The binder, a nanobody, covered a surface of a bacterial GIY-YIG domain-containing protein made up of an exposed strand edge, neighbouring helices bearing aromatic and aliphatic side chains, and the C-terminal tail.

Target sequence: MKGYVYILASKRNGTLYTGVTRDLPRRLLEHQNDLTPGFTSRYGVKTLVWFEEFDLLTSAITREKTMKKWPRKWKLNLIEELNPEWEDISHHLHGL

Starting nanobody: EVQLVESGGGLVQAGGSLRLFCAASGFTDSGSQMAWLRQAPGKRREWVALIGSRGLTAYAKSVKDRFTISRDNAKNTVSLQMNSLKPEDTAIYFCAKANVDDDGSTVSWGQGTQVTVSS

Predicted structure:
């Protein structure tokens, strides 16, 4: 079963949230519609700015745990290099 | 060390098509996101297309429905099919690979390939 690690942002250089899911489109819809109570809904962290796919959900979970411990600067570097406009990737996903 | 080499750039008439290729070497992990970005004269580098290790793709609004990113994990290549080209697509196109592991993240870049679309 495949898995996804993703980063949400509230805005350019804003609050970041790292998450893991087996179903990225469904999870993003939950965030966008405030269906998941907690940090992201409280602080409006809904913009998908980065993702990664994994062949196994267990690999994704391990990576997400590691990434939650990253300094903010490491997450910012990843975003600034691959998504410098901080575009919401969720509106452009294909192949689901 | 990850090395990325772009090819396939050139001069093309507006409305034409071009296919870019990116060959990646020097890594053992095919599970990382790859991307095409571009930089036009006088502009900031911008995202064009992304592809995950299992084929999930995303496109910038300006190229949606005209460009198609694909990857061949067996050959460690990523390509960008560009159709209905416009003069505004003129830029240096860069291939990029995210290298994400437990001790951080880095992004590897190719040297770029020039695409010029004439009217």
């Amino acid at each position: 079963m495949k898995g996804y690690v993703y980063i949400l942002a509230s805005k350019r250089n804003g609050t970041l949230y790292t998450g893991v899911t087996r179903d990225l489109p469904r999870r993003l819809l939950e965030h966008q519609n405030d269906l998941t109570p907690g940090f992201t809904s409280r602080y409006g962290v809904k913009t998908l700015v980065w993702f990664e796919e994994f062949d196994l959900l267990t690999s994704a979970i391990t990576r997400e745990k590691t990434m939650k411990k990253w300094p903010r600067k490491w997450k910012l570097n990843l975003i600034e290099e691959l998504n410098p406009e901080w575009e919401d990737i969720s509106h452009h996903l294909h192949g689901l | 060390e990850v090395q990325l080499v772009e090819s396939g750039g050139g001069l093309v008439q507006a409305g034409g098509s071009l296919r870019l290729f990116c060959a990646a070497s020097g890594f053992t992990d095919s599970g990382s996101q790859m991307a095409w970005l571009r930089q036009a004269p006088g502009k900031r580098r911008e995202w064009v297309a992304l592809i995950g290790s299992r084929g999930l793709t995303a496109y910038a609004k300006s190229v949606k429905d005209r460009f198609t990113i694909s990857r061949d994990n067996a050959k460690n290549t990523v390509s960008l099919q560009m159709n209905s080209l416009k003069p505004e697509d003129t830029a240096i196109y860069f291939c990029a690979k995210a290298n994400v592991d437990d001790d951080g993240s880095t992004v590897s870049w190719g040297q770029g390939t020039q695409v010029t679309v004439s009217s």

No experiments stand behind the structures or binding outcomes described here; all are computed predictions. Numbering is sequential along each chain and follows no antibody scheme. Each step was made on the best design so far, and its changes were dropped unless described as carried forward.

## Step 1: S53N and L56K

In CDR2, S53 hydrogen-bonded to the backbone of target E53, while L56 nestled among target residues including Y4, F51 and L93. In the presence of S53N and L56K, predicted binding appeared greatly diminished. The variant could not be placed reliably. Burying a lysine charge in a hydrophobic patch was a plausible cause, though neither change was tried alone.

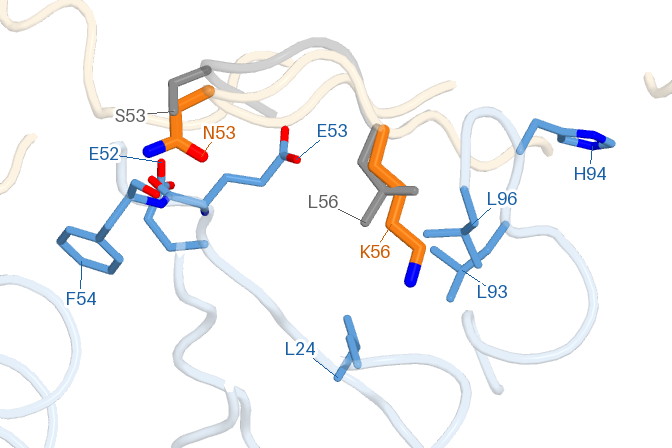
L56K and S53N laid onto the earlier pose near target E53, F54 and L93, with old side chains gray, new ones orange and target residues blue. Each close-up shows one of several predicted models, with close polar atoms joined by dashes; the description keeps to bonds found in a majority of the models.

## Step 2: G31I

G31 in CDR1 only grazed target E52 and E53. With G31I swapped in, the nanobody was predicted to bind about as well as the best design so far. The isoleucine found no lasting partner, so its extra hydrophobic surface probably went unused.

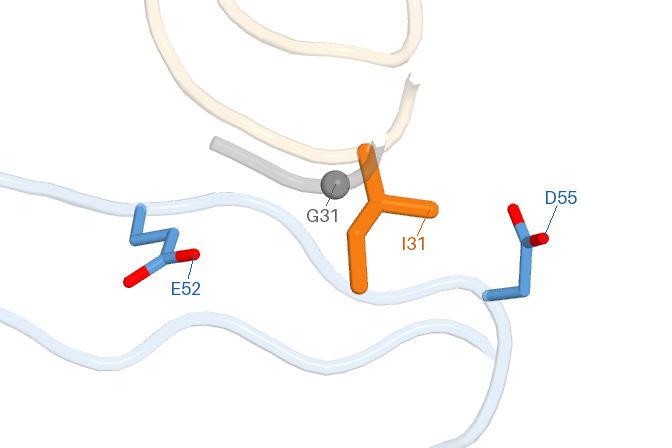
G31I with target E52 and D55.

## Step 3: G55H and T106S

The backbone of G55 in CDR2 hydrogen-bonded to target E53, and T106 in CDR3 had no stable contact. What G55H and T106S did was boost predicted binding, and both were carried forward. H55 kept the backbone bond, lay against target G95 and hydrogen-bonded to its backbone, while S106 just brushed target N77. The added reach to the tail may have helped, but the gain belonged to the pair.

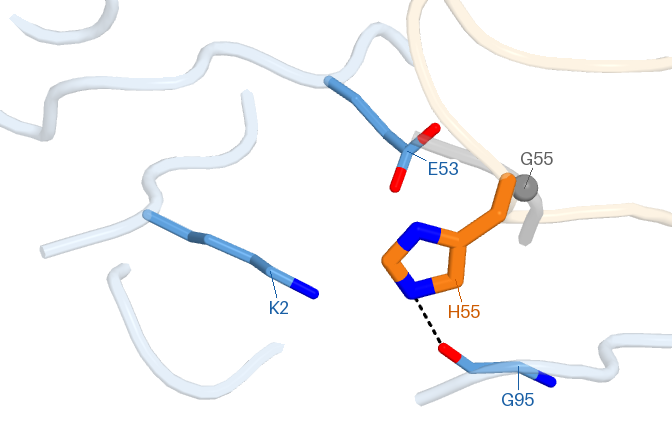
G55H with target K2, E53 and G95.

## Step 4: Q33F and Y59T

Q33 in CDR1 hydrogen-bonded to target E52 and the backbone of target F51. Y59 in CDR2 rested on target H94 and made a backbone bond to target H92. In silico, Q33F and Y59T lowered affinity. F33 traded its hydrogen bonds for contact with target F51 and L82, and T59 kept its backbone bond but lost target H94. Either loss could have been responsible.

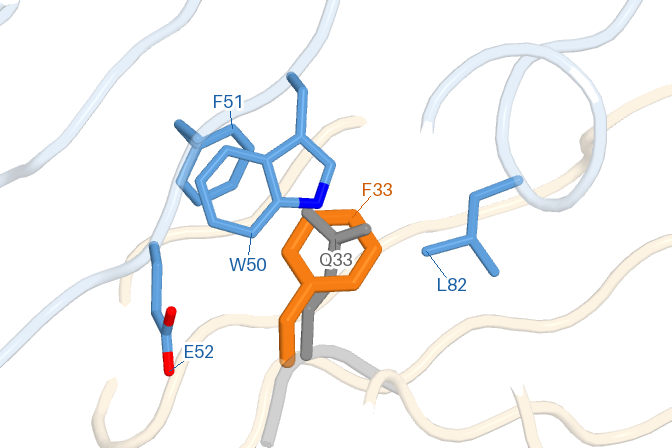
Q33F with target W50, F51, E52 and L82.

## Step 5: S30P and G31S

In CDR1, S30 had no lasting contact and G31 skimmed target E52. The nanobody carrying S30P and G31S roughly matched the best design so far in predicted binding. P30 stayed free of the target, while S31 hydrogen-bonded to target E52 and touched target F54. Binder Q33 lost its own bond to that glutamate, possibly offsetting the gain.

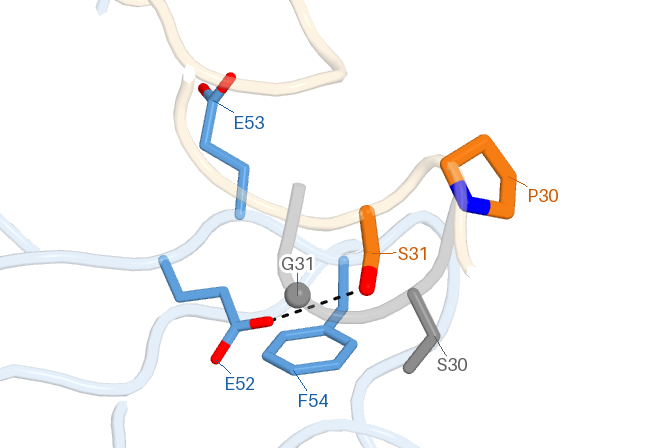
G31S and S30P near target E52, E53 and F54, with the old binder laid onto the new pose.

## Step 6: A58W and V100W

A58 in CDR2 sat against target H92 and L93, and V100 in CDR3 against target R63, W70 and L78. With A58W and V100W present, modelled binding appeared diminished. Both rings found extra partners, including target I89 for W58 and target W50 and M67 for W100. However, binder W47 lost target E87 and H92, and binder L50 lost target I89, suggesting that the bulk disturbed neighbouring packing.

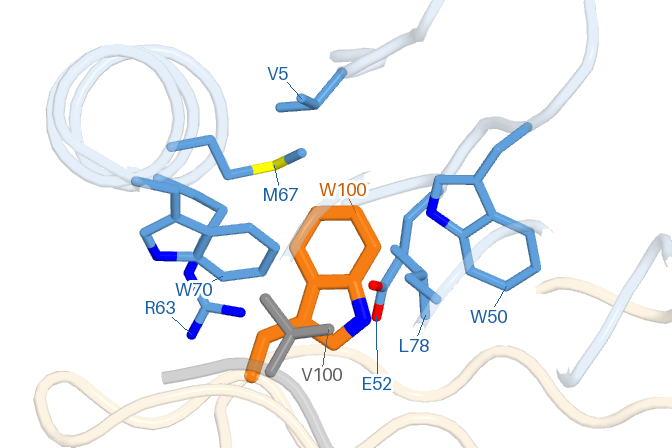
V100W among target W50, R63, M67, W70 and L78.

## Step 7: A58S

Binder A58 lay against target H92 and L93. Swapping in A58S gave a weaker predicted binder. The serine hydrogen-bonded to the backbone of target I89, but the alanine's contacts disappeared, as did the bond from binder Y59 to target H92. A small nonpolar group seemed to fit here better than a hydroxyl, which must shed water to be buried.

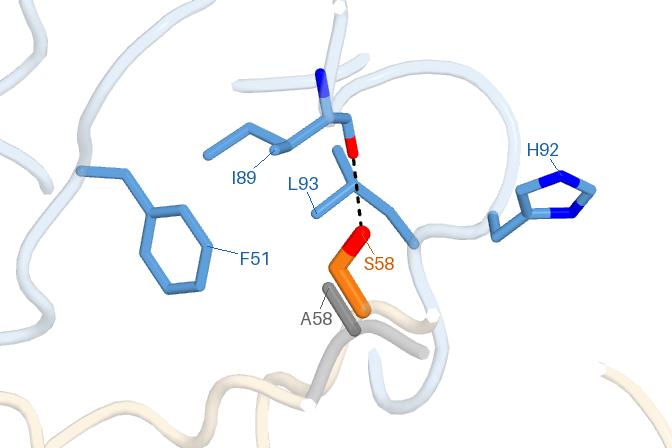
A58S with target F51, I89, H92 and L93.

## Step 8: H55D

Binder H55 touched target G95 and hydrogen-bonded to it and to target E53. H55D essentially left predicted binding as it was. The aspartate kept the backbone bond to target E53, despite their like charges, and exchanged the tail contact for a salt bridge with target K2. These effects may have balanced, and histidine itself was evidently dispensable.

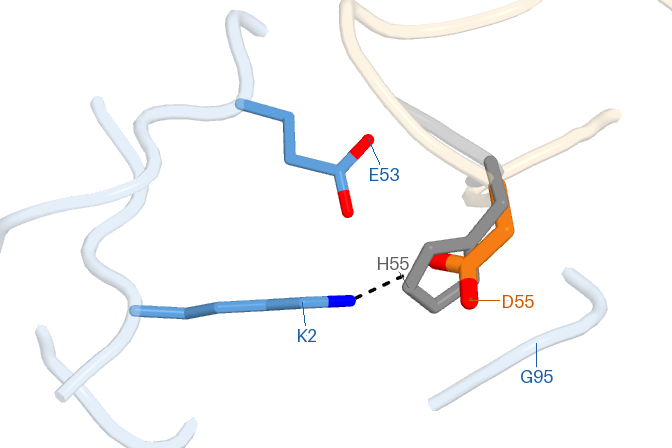
H55D with target K2, E53 and G95.

## Step 9: T57I and A98R

T57 in CDR2 paired backbone to backbone with target H94, and A98 in CDR3 lightly touched target L78 and L82. In silico, T57I and A98R sharply lowered affinity. No trustworthy binding arrangement emerged. Arginine may have been too long, or too charged, for the space beside the leucines, but T57I could also have contributed.

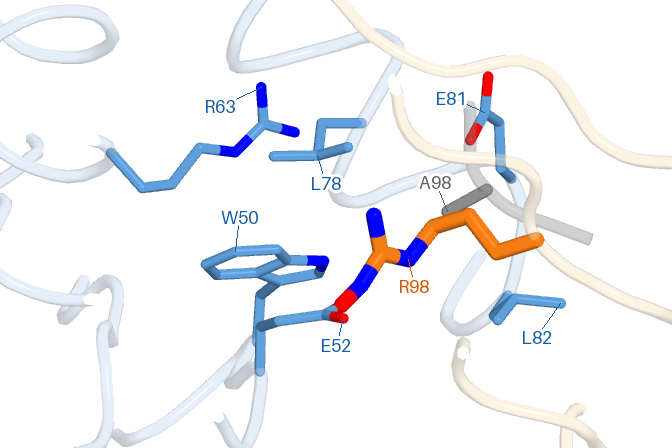
A98R with target W50, R63, L78, E81 and L82.

## Step 10: S106G

Binder S106 made only glancing contact with target N77. The design carrying S106G was about level with the best design so far in computed binding. Glycine made no persistent contact, suggesting that the serine side chain had contributed little directly.

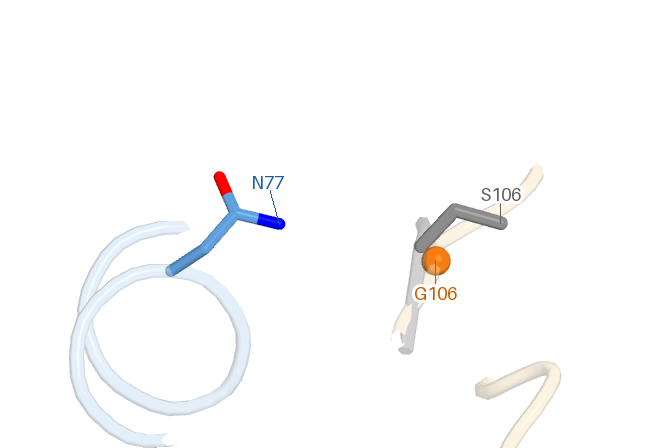
S106G with target N77.

## Step 11: G52K

G52 in CDR2 lay just within reach of target F51 and E53. In the presence of G52K, predicted binding appeared severely diminished. The nanobody had no dependable placement. Binder residues on this turn hugged the target strand, so there was probably no room for a long side chain.

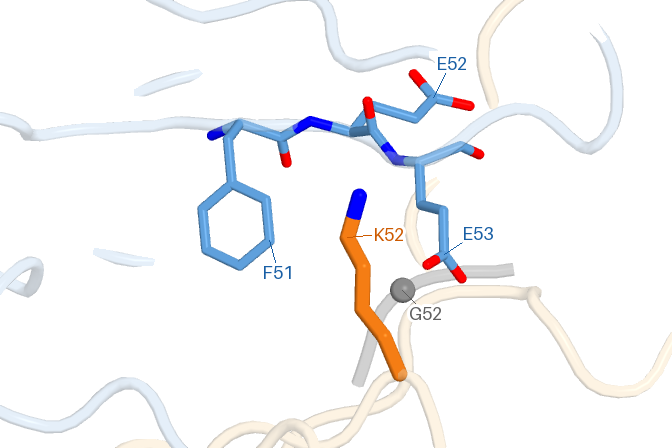
G52K with target F51, E52 and E53.

## Step 12: G52H and A58N

Binder G52 bordered target F51 and E53, while binder A58 met target H92 and L93. With G52H and A58N swapped in, the design ended up a much weaker predicted binder. Again no convincing complex formed. Crowding at position 52 would fit both histidine and lysine, although a polar residue at 58 may have added to the damage.

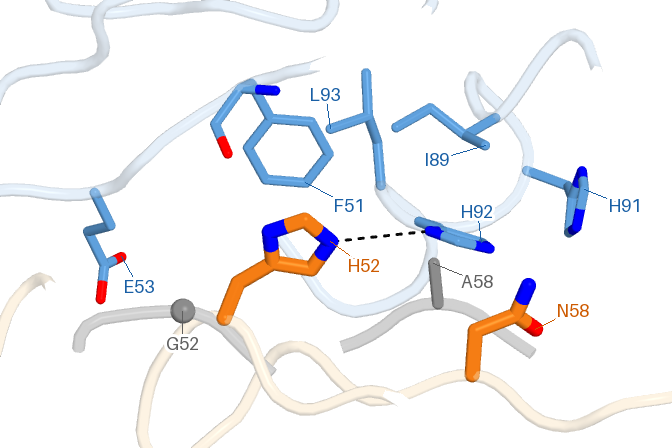
A58N and G52H with target F51, E53, I89, H92 and L93.

## Step 13: S105L

S105 in CDR3 touched target W70 and L78 and hydrogen-bonded to the backbone of target W74. The effect of S105L was to reduce predicted binding. Leucine kept both packing partners but could not make the side-chain hydrogen bond, and binder V100 lost target L78. Greater bulk, lost polarity or both may have been to blame.

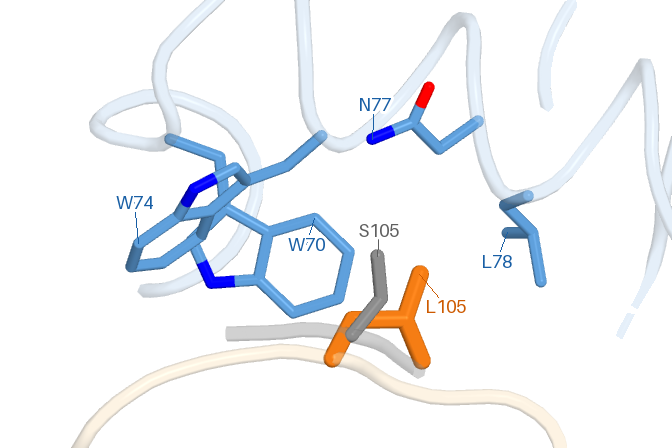
S105L with target W70, W74, N77 and L78.

## Step 14: G104Y

G104 in CDR3 brushed target W70 and W74. In silico, G104Y did not appreciably alter affinity. The tyrosine scarcely engaged either tryptophan. Binder S105 lost its bond to target W74 at no evident cost, hinting that bulk mattered more than that bond in the previous step.

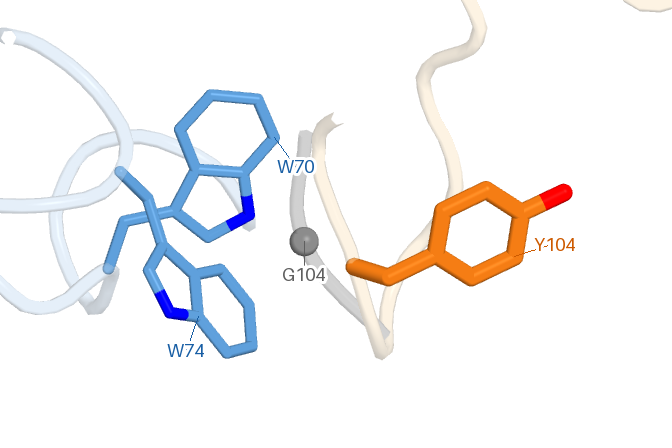
G104Y with target W70 and W74.

## Step 15: A98Q

Binder A98 only just reached target L78 and L82. The nanobody carrying A98Q outperformed the best design so far in predicted binding, and the change was carried forward. Glutamine hydrogen-bonded to target W50, E81 and the backbone of L78, and lay against target L82, which binder Q33 and A35 now also touched. It probably filled an underused space while satisfying polar groups there without adding charge.

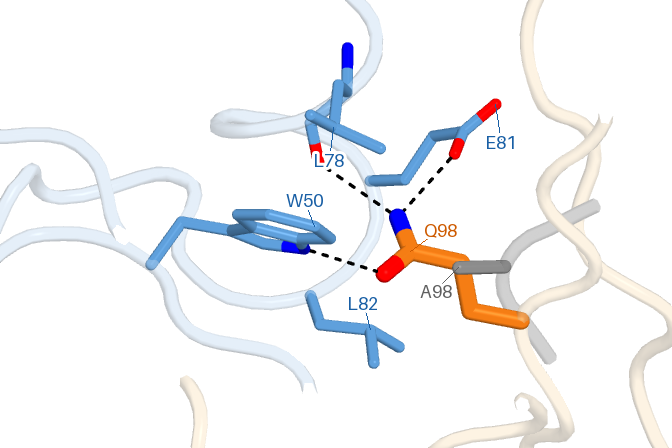
A98Q with target W50, L78, E81 and L82.

## Step 16: Y59V and S105D

Binder Y59 rested on target H94, and binder S105 now hydrogen-bonded to target E81. With Y59V and S105D present, computed binding appeared greatly diminished. V59 merely grazed target H92. D105 left target E81, touched target W70 and formed a salt bridge with target R63, but also came near target E52. Charge repulsion and the missing tyrosine ring were both plausible causes.

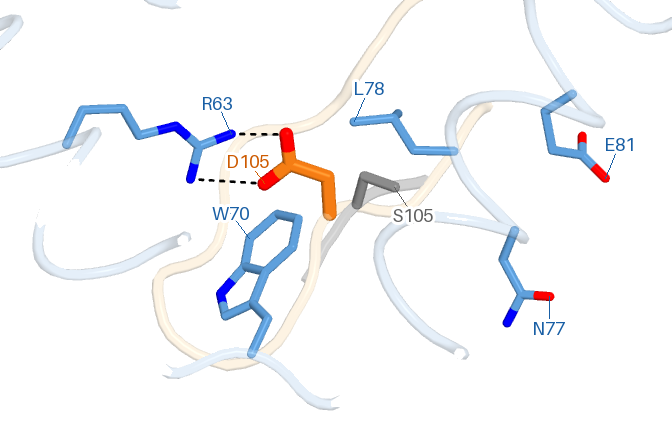
S105D with target R63, W70 and E81.

## Step 17: A35W and Q98M

A35 in CDR1 touched target L82, and binder Q98 held its hydrogen bonds to target W50, L78 and E81. Swapping in A35W and Q98M gave a design predicted to bind much like the best design so far. W35 contacted target W50 and L82, and M98 contacted target W50, W70 and L78. Hydrophobic packing apparently made up for the lost hydrogen bonds.

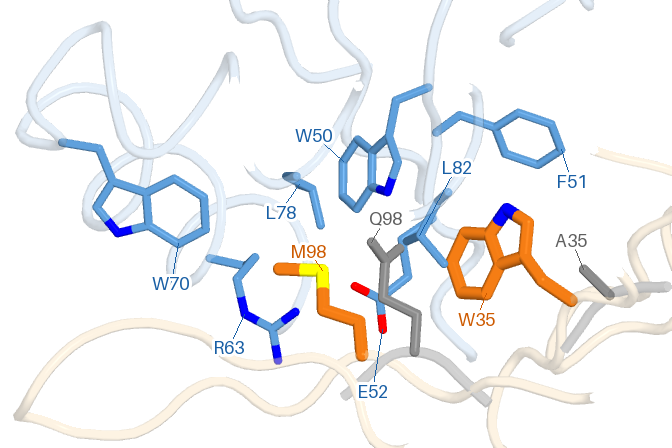
Q98M and A35W with target W50, W70, L78 and L82.

## Step 18: A58S

With Q98 in place, binder A58 only lightly touched target I89, H92 and L93. What A58S did here was strongly reduce predicted binding. Serine again hydrogen-bonded to the backbone of target I89 and now leaned on that residue, while binder L56 lost its packing against target E53. The direction agreed with step 7, but the contacts did not explain the size of the drop.

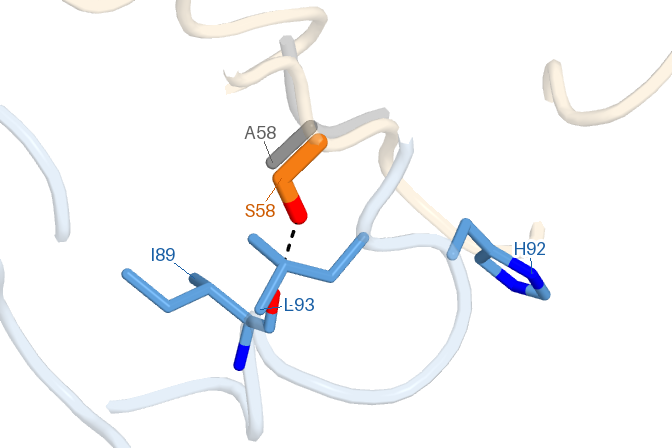
A58S with target I89, H92 and L93.

## Step 19: A58D and D101R

Binder A58 skirted target I89, H92 and L93, and D101 in CDR3 had marginal contact with target R63 and W70. In silico, A58D and D101R lowered affinity by a large margin. D58 touched target I89 and hydrogen-bonded to target H92, while R101 hardly reached target W70. A carboxylate in this largely nonpolar spot was probably costly, though an arginine near target R63 could also have hurt.

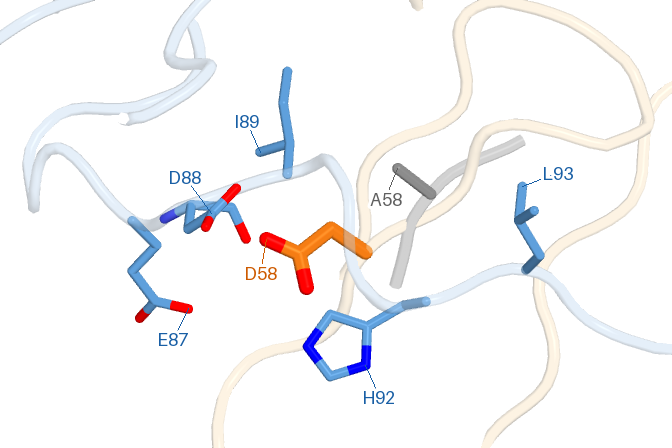
A58D with target E87, D88, I89, H92 and L93.

## The final design

The best design overall came from step 15 and carried G55H, T106S and A98Q. It was predicted to bind far better than the start, with moderate confidence in the modelled interface.

Final nanobody: EVQLVESGGGLVQAGGSLRLFCAASGFTDSGSQMAWLRQAPGKRREWVALIGSRHLTAYAKSVKDRFTISRDNAKNTVSLQMNSLKPEDTAIYFCAKQNVDDDGSSVSWGQGTQVTVSS

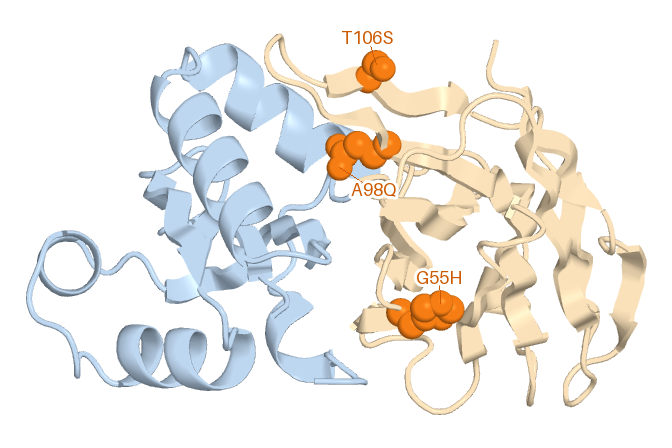
The whole final complex, with the target pale blue, the binder pale orange and side chains that differ from the start as orange spheres.

## What this target wants from a binder

The predictions favored a CDR2 lying close along the target strand, with binder residues 53 to 56 hydrogen-bonding to target E53 and binder R54 pairing with target D55. The best design also kept binder L56 against target Y4, F51 and L93, along with binder Q33, Y59 and V100, although these four were only ever changed alongside other residues.

At binder position 98, the predictions favored a medium-length, uncharged side chain reaching toward target W50 and L78: glutamine, or equally methionine together with tryptophan at 35. They preferred small residues at three other binder positions, namely glycine at 52, alanine at 58 and serine at 105. Position 55 accepted histidine or aspartate, and 30, 31, 104 and 106 tolerated the changes tried.

They disfavored large side chains at 52, polar ones at 58 and leucine at 105. Paired changes also cautioned against bulk at 58 or 100 and charge at 56, 98 or 105. An extra hydrogen bond or salt bridge was no guarantee of better predicted binding, particularly where the new side chain displaced its neighbours' contacts.